The binder covers a surface of polyphosphate kinase-2-related domain-containing protein formed mainly by two helices and their neighboring loops, where hydrophobic side chains lie among charged ones.

Target sequence: MDISKYRITSKQTPIKLADYPTTDNNRFSEEELKNKRIPESIKKLQDLHLKLHAEEEKGIMVVLQAIDAGGKDEAISFIFSNLTAQGLKTTSVKKPSETEVKHDYLWRIHEGKPSRGEISILNRSYYEEVIAPRIHDVLNKDPLPDYLIDEDIWKVRFRQLNDFERYMTENGFPVIKFFFNVSKDVQKGRLLERMKDPKKNWEFSFSDIEERKHWDTYQEVFEDMLNNTSTDYAPWYILPADDDWYARYIISEVMINVLENLDPQFPEISGEDRQKLDESIELLEND

The starting design is a four-helix minibinder of 82 residues: MSKFRRNRERVEKVLSEEEFREFLRLLFRIIRELGNPESASTFLRAFKIVFKEMLKENPKLKEEHYSIVLKVFAIVWNKRRQ

Predicted complex (target, then binder):
Amino acid sequence: MDISKYRITSKQTPIKLADYPTTDNNRFSEEELKNKRIPESIKKLQDLHLKLHAEEEKGIMVVLQAIDAGGKDEAISFIFSNLTAQGLKTTSVKKPSETEVKHDYLWRIHEGKPSRGEISILNRSYYEEVIAPRIHDVLNKDPLPDYLIDEDIWKVRFRQLNDFERYMTENGFPVIKFFFNVSKDVQKGRLLERMKDPKKNWEFSFSDIEERKHWDTYQEVFEDMLNNTSTDYAPWYILPADDDWYARYIISEVMINVLENLDPQFPEISGEDRQKLDESIELLEND
Amino acid sequence: MSKFRRNRERVEKVLSEEEFREFLRLLFRIIRELGNPESASTFLRAFKIVFKEMLKENPKLKEEHYSIVLKVFAIVWNKRRQ
């Protein structure tokens, strides 16, 4: 498939999020996606990820952002959890603690960064620091330097996030970012389904309903983030997330493309290790 | 020092040369039984089974060793399938 359709490039900014579809699947049945295409993509991902893990030179940081109930957890469950668990790290970024607010806003995500040979998944991310404070018209309640308060802090943070992702990329840790573009009605349906599911309704908060009152502001804030933080080295992909299986398929195809471009290789065996291995294989074959 | 040698040295702290050969033999037997011996999916399924057997037979191995043992066995598997 043409994954570049979903990628925001510097030539495409400024974008209007309203122009991006929440559905775009007119080619594949749900049955074909679930039972053929996604399983085939997962097999390719498993091969590429095993090479990445064995090579132990590069890692990948994957960012997942969405309005609540946008499909992030299911994407992790159905796509990423099928990879080698020891080479996969998943971190959920939440509201910062009182200790965390005393540090820079990237500090609490450092444990979520990948090691070499790892794919790290940020289920929500440092991008919350340009989303949640804007929605509620609050800055960090702890003191900030005056020059941050006196400037457009969001423009400053966009530059800082772009610099951070450049730093990560240049050090062998490419950053891939997925935004789940879901319609207001589909989000409503997914929240209702969550509230009615005995396995999930213990996580329900009335604040989830209150947050929907901010829908238009969320769309504006997301649009601003996407326009100012999609770089050639760390692009955003806007997923048509009303069709959950199609969005998951796009994720798998983007990840395959990224891993193929990294072209990880198994390390070579040489010297005495090669000789010992060749002898062991010969013994096994003659057994 | 090669990456294989470094990883092999870390594995040698918990898995003897005899154990390494025995479990490598088990791995390839299971791979043959599963079919598709060229597939990483087959290797991963086989290795999961082998590592469970390693844990049963070797008290020095813990779940935390899964990744480093996996890396060494994956490199060997890849070399043989070439």

Every structure and outcome here is computed, with nothing measured in a lab.

## Phe4Met, Arg25His and Arg80Lys

Binder Phe4, in helix 1, rests on target Ile269 and Asp273. Arg25, in binder helix 2, meets target Leu284 and Asp287, while Arg80, in binder helix 4, touches target Ile281. What would you expect Phe4Met, Arg25His and Arg80Lys to do to binding, if anything?

They are predicted to weaken it greatly, so the starting design stays. No reliable bound arrangement emerges, and no single edit can be blamed.

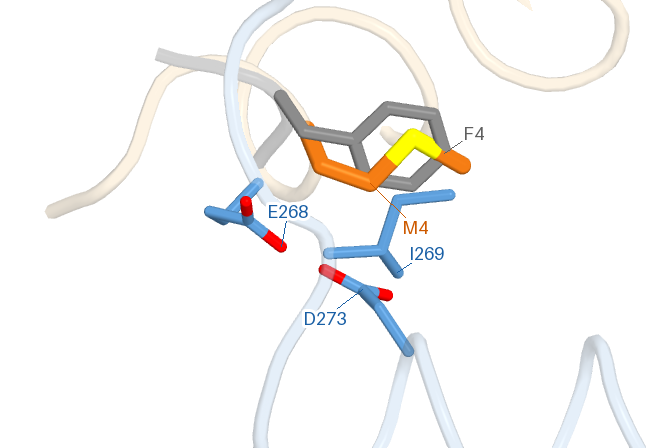
Phe4Met is laid onto the earlier pose, with the old side chain gray, the new one orange, and target Glu268, Ile269 and Asp273 blue. Throughout, dashed lines are the polar contacts of just the one model drawn; the discussion ignores those that don't recur across predictions.

## Phe4Tyr, Ser39Asp and Ser41Thr

Binder Phe4 lies against target Ile269 and Asp273. The binder's loop residue Ser39 has no steady partner, and its Ser41, in helix 3, grazes target Gln46. With Phe4Tyr, Ser39Asp and Ser41Thr, is binding stronger or weaker?

Stronger, in the prediction, and all three edits carry forward. Tyr4 keeps the old ring's contacts, Asp39 brushes target Lys43, and Thr41 hydrogen-bonds to target Gln46. Elsewhere, binder Glu17 gains a salt bridge to target Lys276, while binder Leu70 leaves target Thr84. The added polar contacts may help, though the edits' shares cannot be separated.

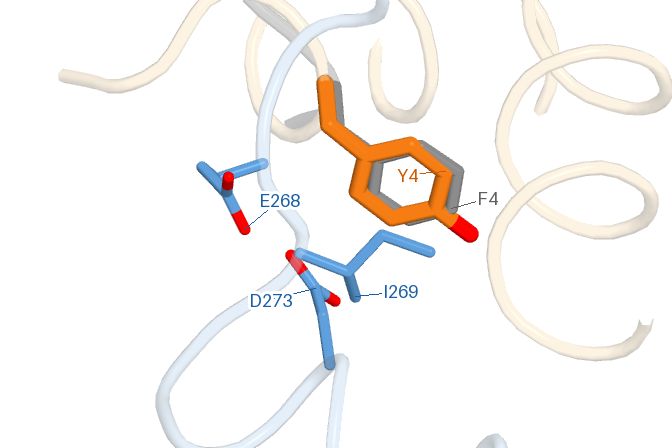
Phe4Tyr is shown beside target Glu268, Ile269 and Asp273.

## Arg21Glu, Val76Ile and Asn78His

Binder Arg21, in helix 2, just reaches target Ser280. In binder helix 4, Val76 contacts target Leu277 and Asn78 contacts target Phe266. Is binding better after Arg21Glu, Val76Ile and Asn78His, or not?

Not better: predicted binding about matches the best design so far, and the edits are dropped. Each new side chain keeps its predecessor's partner, which may explain the tie despite some rearranged salt bridges elsewhere.

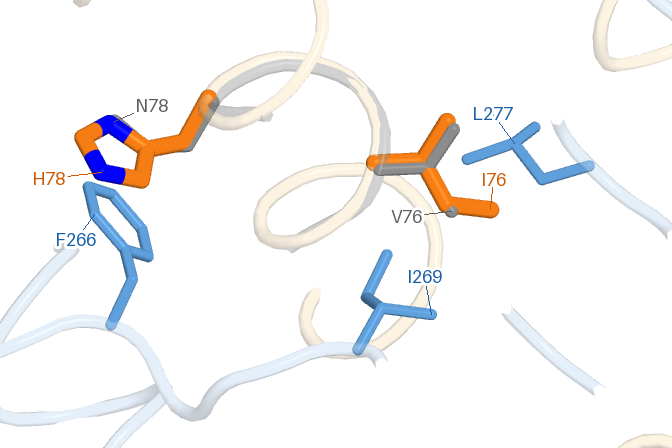
Val76Ile and Asn78His appear with target Phe266, Ile269 and Leu277.

## Tyr4Arg

Binder Tyr4 sits against target Ile269 and Asp273. What should Tyr4Arg do to the strength of binding?

It is expected to weaken it severely, and Tyr4 stays. The binder can no longer be placed with confidence. Arginine might seem a good partner for the target's aspartate, but covering the hydrophobic isoleucine with a ring probably matters more.

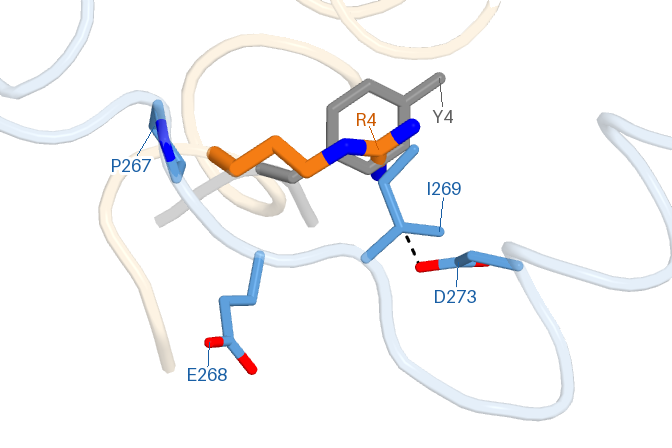
Tyr4Arg is shown with target Pro267, Glu268, Ile269 and Asp273.

## Lys3Asn

Binder Lys3, in helix 1, forms a salt bridge with target Glu57, hydrogen-bonds to the backbone of target Glu55 and touches target Pro267. Which word fits the Lys3Asn variant's binding, stronger or weaker?

Neither; it is computed to be about equal, so Lys3 remains. Asn3 keeps the proline contact and hydrogen-bonds to the backbones of target Ala54 and Glu55, perhaps making up for the lost charge pairing.

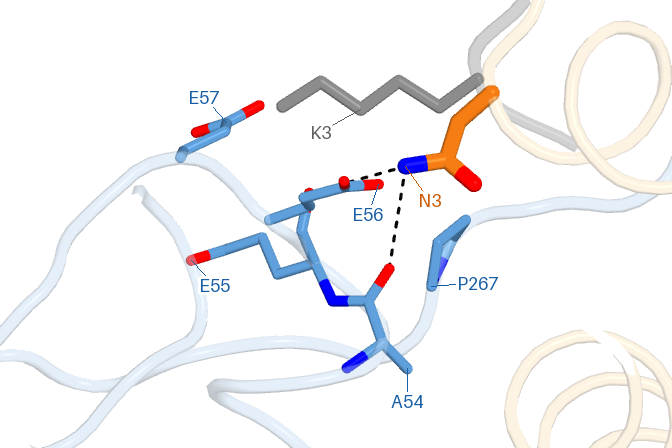
Lys3Asn appears near target Ala54, Glu55, Glu57 and Pro267.

## Tyr4Arg, Ile75Met and Arg81Met

Binder Tyr4 covers target Ile269 and Asp273. In binder helix 4, Ile75 nestles against target Pro267 and Ile269, and Arg81 pairs with target Asp47 near the like charge of target Lys51. Is binding better after Tyr4Arg, Ile75Met and Arg81Met?

No, it is predicted to be far worse, and the variant is discarded. No dependable complex emerges. Tyr4Arg did that alone, so the other two edits cannot be judged.

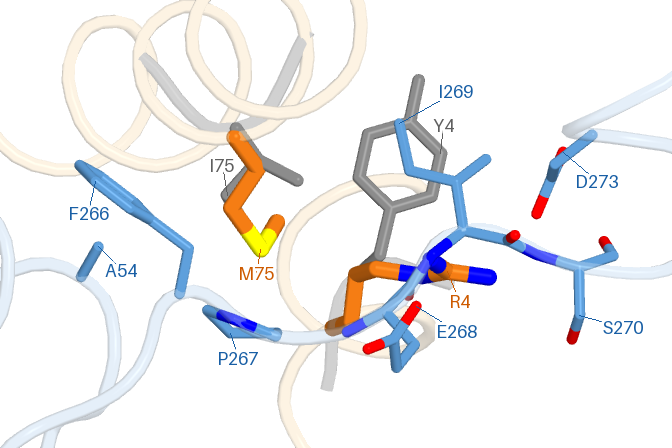
Tyr4Arg and Ile75Met are overlaid on the earlier pose, near target Phe266, Pro267, Ile269 and Asp273.

## Tyr4Asp, Arg5Pro and Lys79Met

Binder Tyr4 touches target Ile269 and Asp273, and its neighbor Arg5 forms a salt bridge with that aspartate. Binder Lys79, in helix 4, lies along target Ile269 and the similarly charged Arg274. What would you expect from Tyr4Asp, Arg5Pro and Lys79Met?

Much weaker modelled binding, so none is kept. Met79 still touches target Arg274, but Asp4 and Pro5 have no lasting contacts, and binder Lys3 and Ser67 lose hydrogen bonds. Charge repulsion from Asp4 and helix disruption by proline could both loosen helix 1.

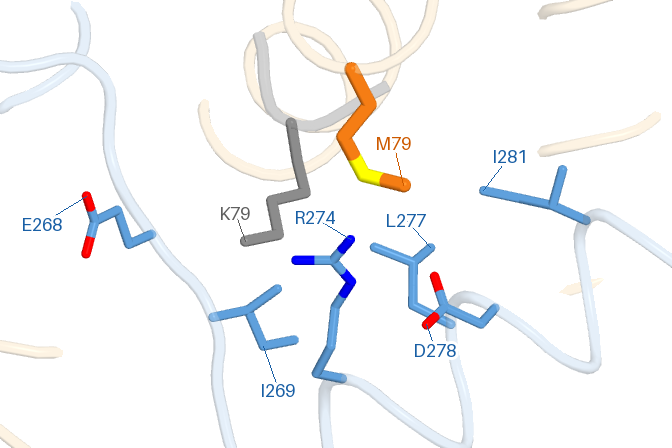
Lys79Met is shown among target Glu268, Ile269, Arg274 and Leu277.

## Arg5Glu

Binder Arg5 leans on target Asp273 and pairs with its charge. Does Arg5Glu make binding stronger or weaker?

Weaker, by prediction, and Arg5 is retained. Glu5 still touches the aspartate, so the likely cause is an attraction turned into a repulsion.

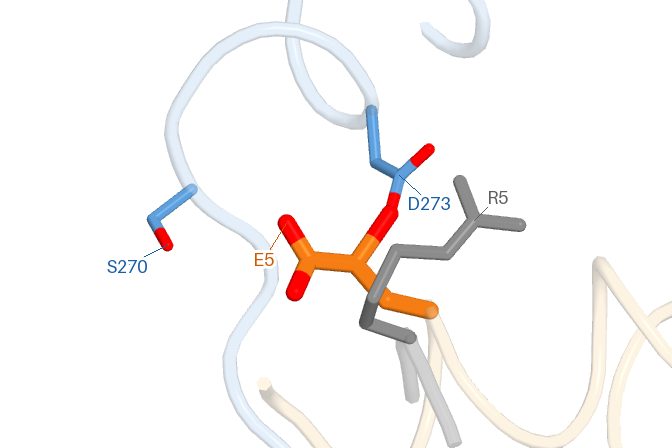
Arg5Glu appears beside target Ser270 and Asp273.

## Asp39Tyr

The binder's loop residue Asp39 makes only glancing contact with target Lys43. Is binding better after Asp39Tyr, or not?

It is computed to be far worse, and Asp39 stays. There is no trustworthy pose whose contacts could explain this. Since serine and aspartate are both tolerated, the loop may lack room for a large ring.

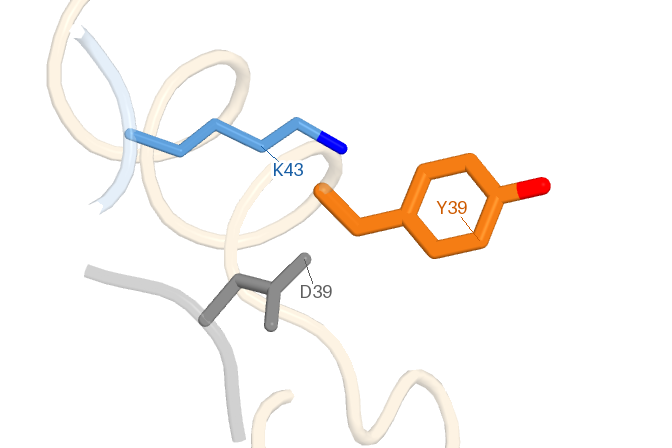
Asp39Tyr is laid onto the earlier pose beside target Lys43.

## Thr41Leu, Phe43Trp and Asn78Leu

In binder helix 3, Thr41 hydrogen-bonds to target Gln46 and Phe43 rests on target Leu50. Binder Asn78 meets target Phe266. How would you expect Thr41Leu, Phe43Trp and Asn78Leu to affect binding?

They are predicted to weaken it sharply and are set aside. The variant finds no convincing placement. Leucine's side chain cannot make threonine's hydrogen bond, and tryptophan may crowd the interface, but neither effect is isolated.

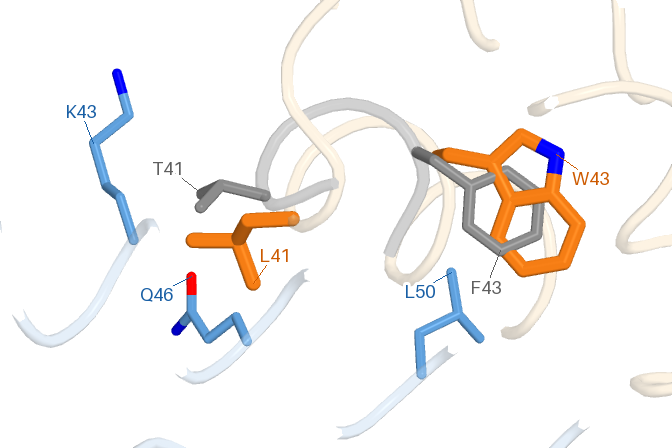
Thr41Leu and Phe43Trp are shown with target Lys43, Gln46 and Leu50.

## Arg80Tyr

In the best design so far, binder Arg80 forms a salt bridge with target Glu285. Is the Arg80Tyr variant's binding stronger or weaker?

Stronger, as modelled, and the edit is adopted. Tyr80 lies against target Leu277, Asp278 and Ile281, hydrogen-bonding to the aspartate's side chain and backbone. Binder Phe20 and Phe28 also gain contacts with target Leu277 and Ile281, respectively. A ring tipped with a hydroxyl seems to suit this hydrophobic patch and its polar edge.

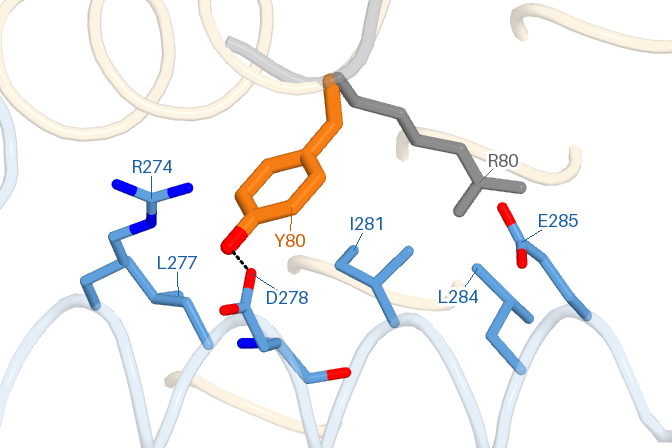
Arg80Tyr appears among target Leu277, Asp278, Ile281 and Glu285.

## Ile75Glu

Binder Ile75 fits against target Pro267 and Ile269. Does Ile75Glu improve binding, or not?

It does not. Predicted binding is worse, so Ile75 stays. Glu75 keeps the proline contact but loses the isoleucine, probably because a charged group is a poor match for this nonpolar spot.

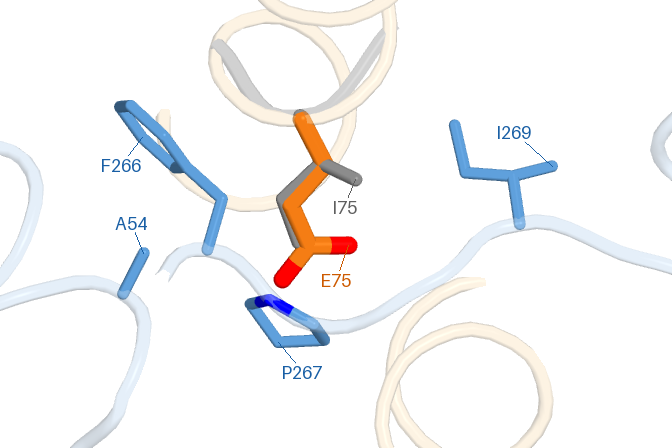
Ile75Glu is shown with target Ala54, Phe266, Pro267 and Ile269.

## Glu17Arg

Binder Glu17, in helix 2, now only skims target Lys276. What, if anything, should Glu17Arg do to binding?

Probably nothing: the prediction is about the same, and Glu17 is kept. Arg17 brings a like charge near the lysine, and contacts shift along binder helix 2. This position may be peripheral enough to accept either charge.

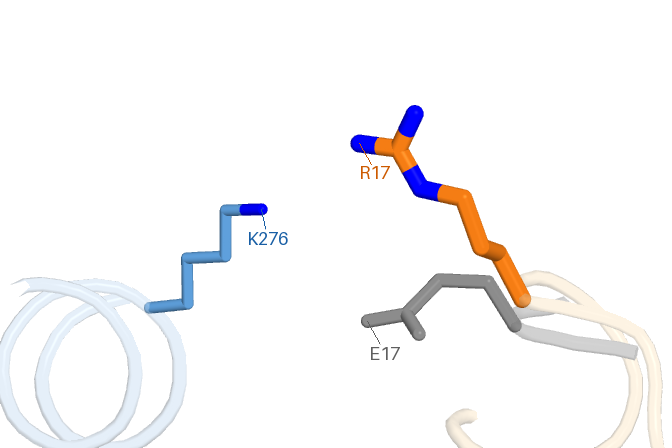
Glu17Arg appears beside target Lys276.

## Asn7Tyr

Binder Asn7, in helix 1, lightly touches target Glu56. Would you call binding stronger or weaker with Asn7Tyr?

Stronger is the prediction, and the edit is kept. Tyr7 hydrogen-bonds to target Glu56 and the backbone of target Ala54. Its longer reach seems to secure this edge, even though binder Lys3 and Lys79 lose some packing.

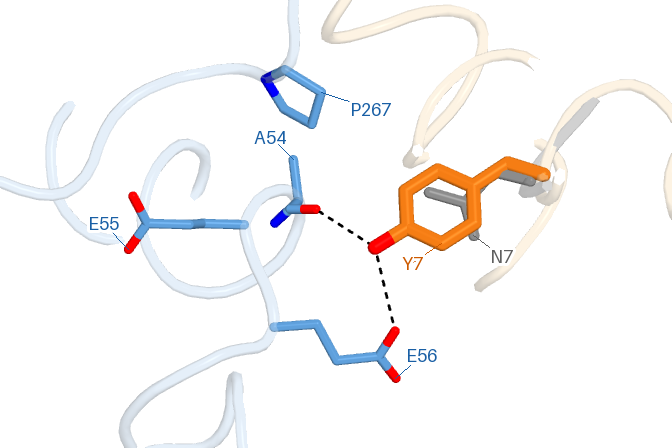
Asn7Tyr is shown with target Ala54, Glu55, Glu56 and Pro267.

## What the target wants

The overall best design carries Phe4Tyr, Asn7Tyr, Ser39Asp, Ser41Thr and Arg80Tyr. Its modelled interface is confident, and it is predicted to bind far better than the start.

Its sequence is: MSKYRRYRERVEKVLSEEEFREFLRLLFRIIRELGNPEDATTFLRAFKIVFKEMLKENPKLKEEHYSIVLKVFAIVWNKYRQ

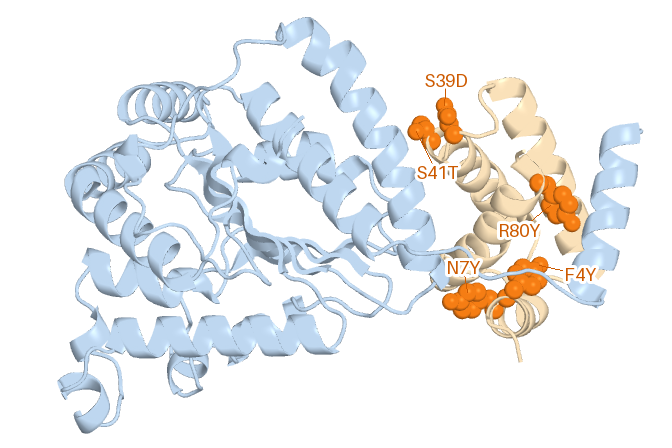
The whole final complex shows the target in pale blue and the binder in pale orange, with side chains that differ from the start as orange spheres.

The predictions favor hydrophobic cover over target Ile269, supplied by an aromatic ring at binder position 4 and a nonpolar side chain at 75. They also favor tyrosine at binder position 80, where it combines packing and hydrogen bonding around target Leu277, Asp278 and Ile281, and at 7, where it reaches target Ala54 and Glu56. Binder Phe43, Leu44, Leu70 and Ala74 cover target Leu50, though none is tested alone.

Around these patches, the predictions favor a positive charge at binder position 5, facing target Asp273. Small polar residues appear to suit binder positions 39 and 41, which in the final model form a salt bridge with target Lys43 and a hydrogen bond with target Gln46. Binder positions 3 and 17 look more forgiving. The choices to avoid, by these predictions, are charged residues at binder position 4, acids at 5 or 75, and a bulky ring at 39.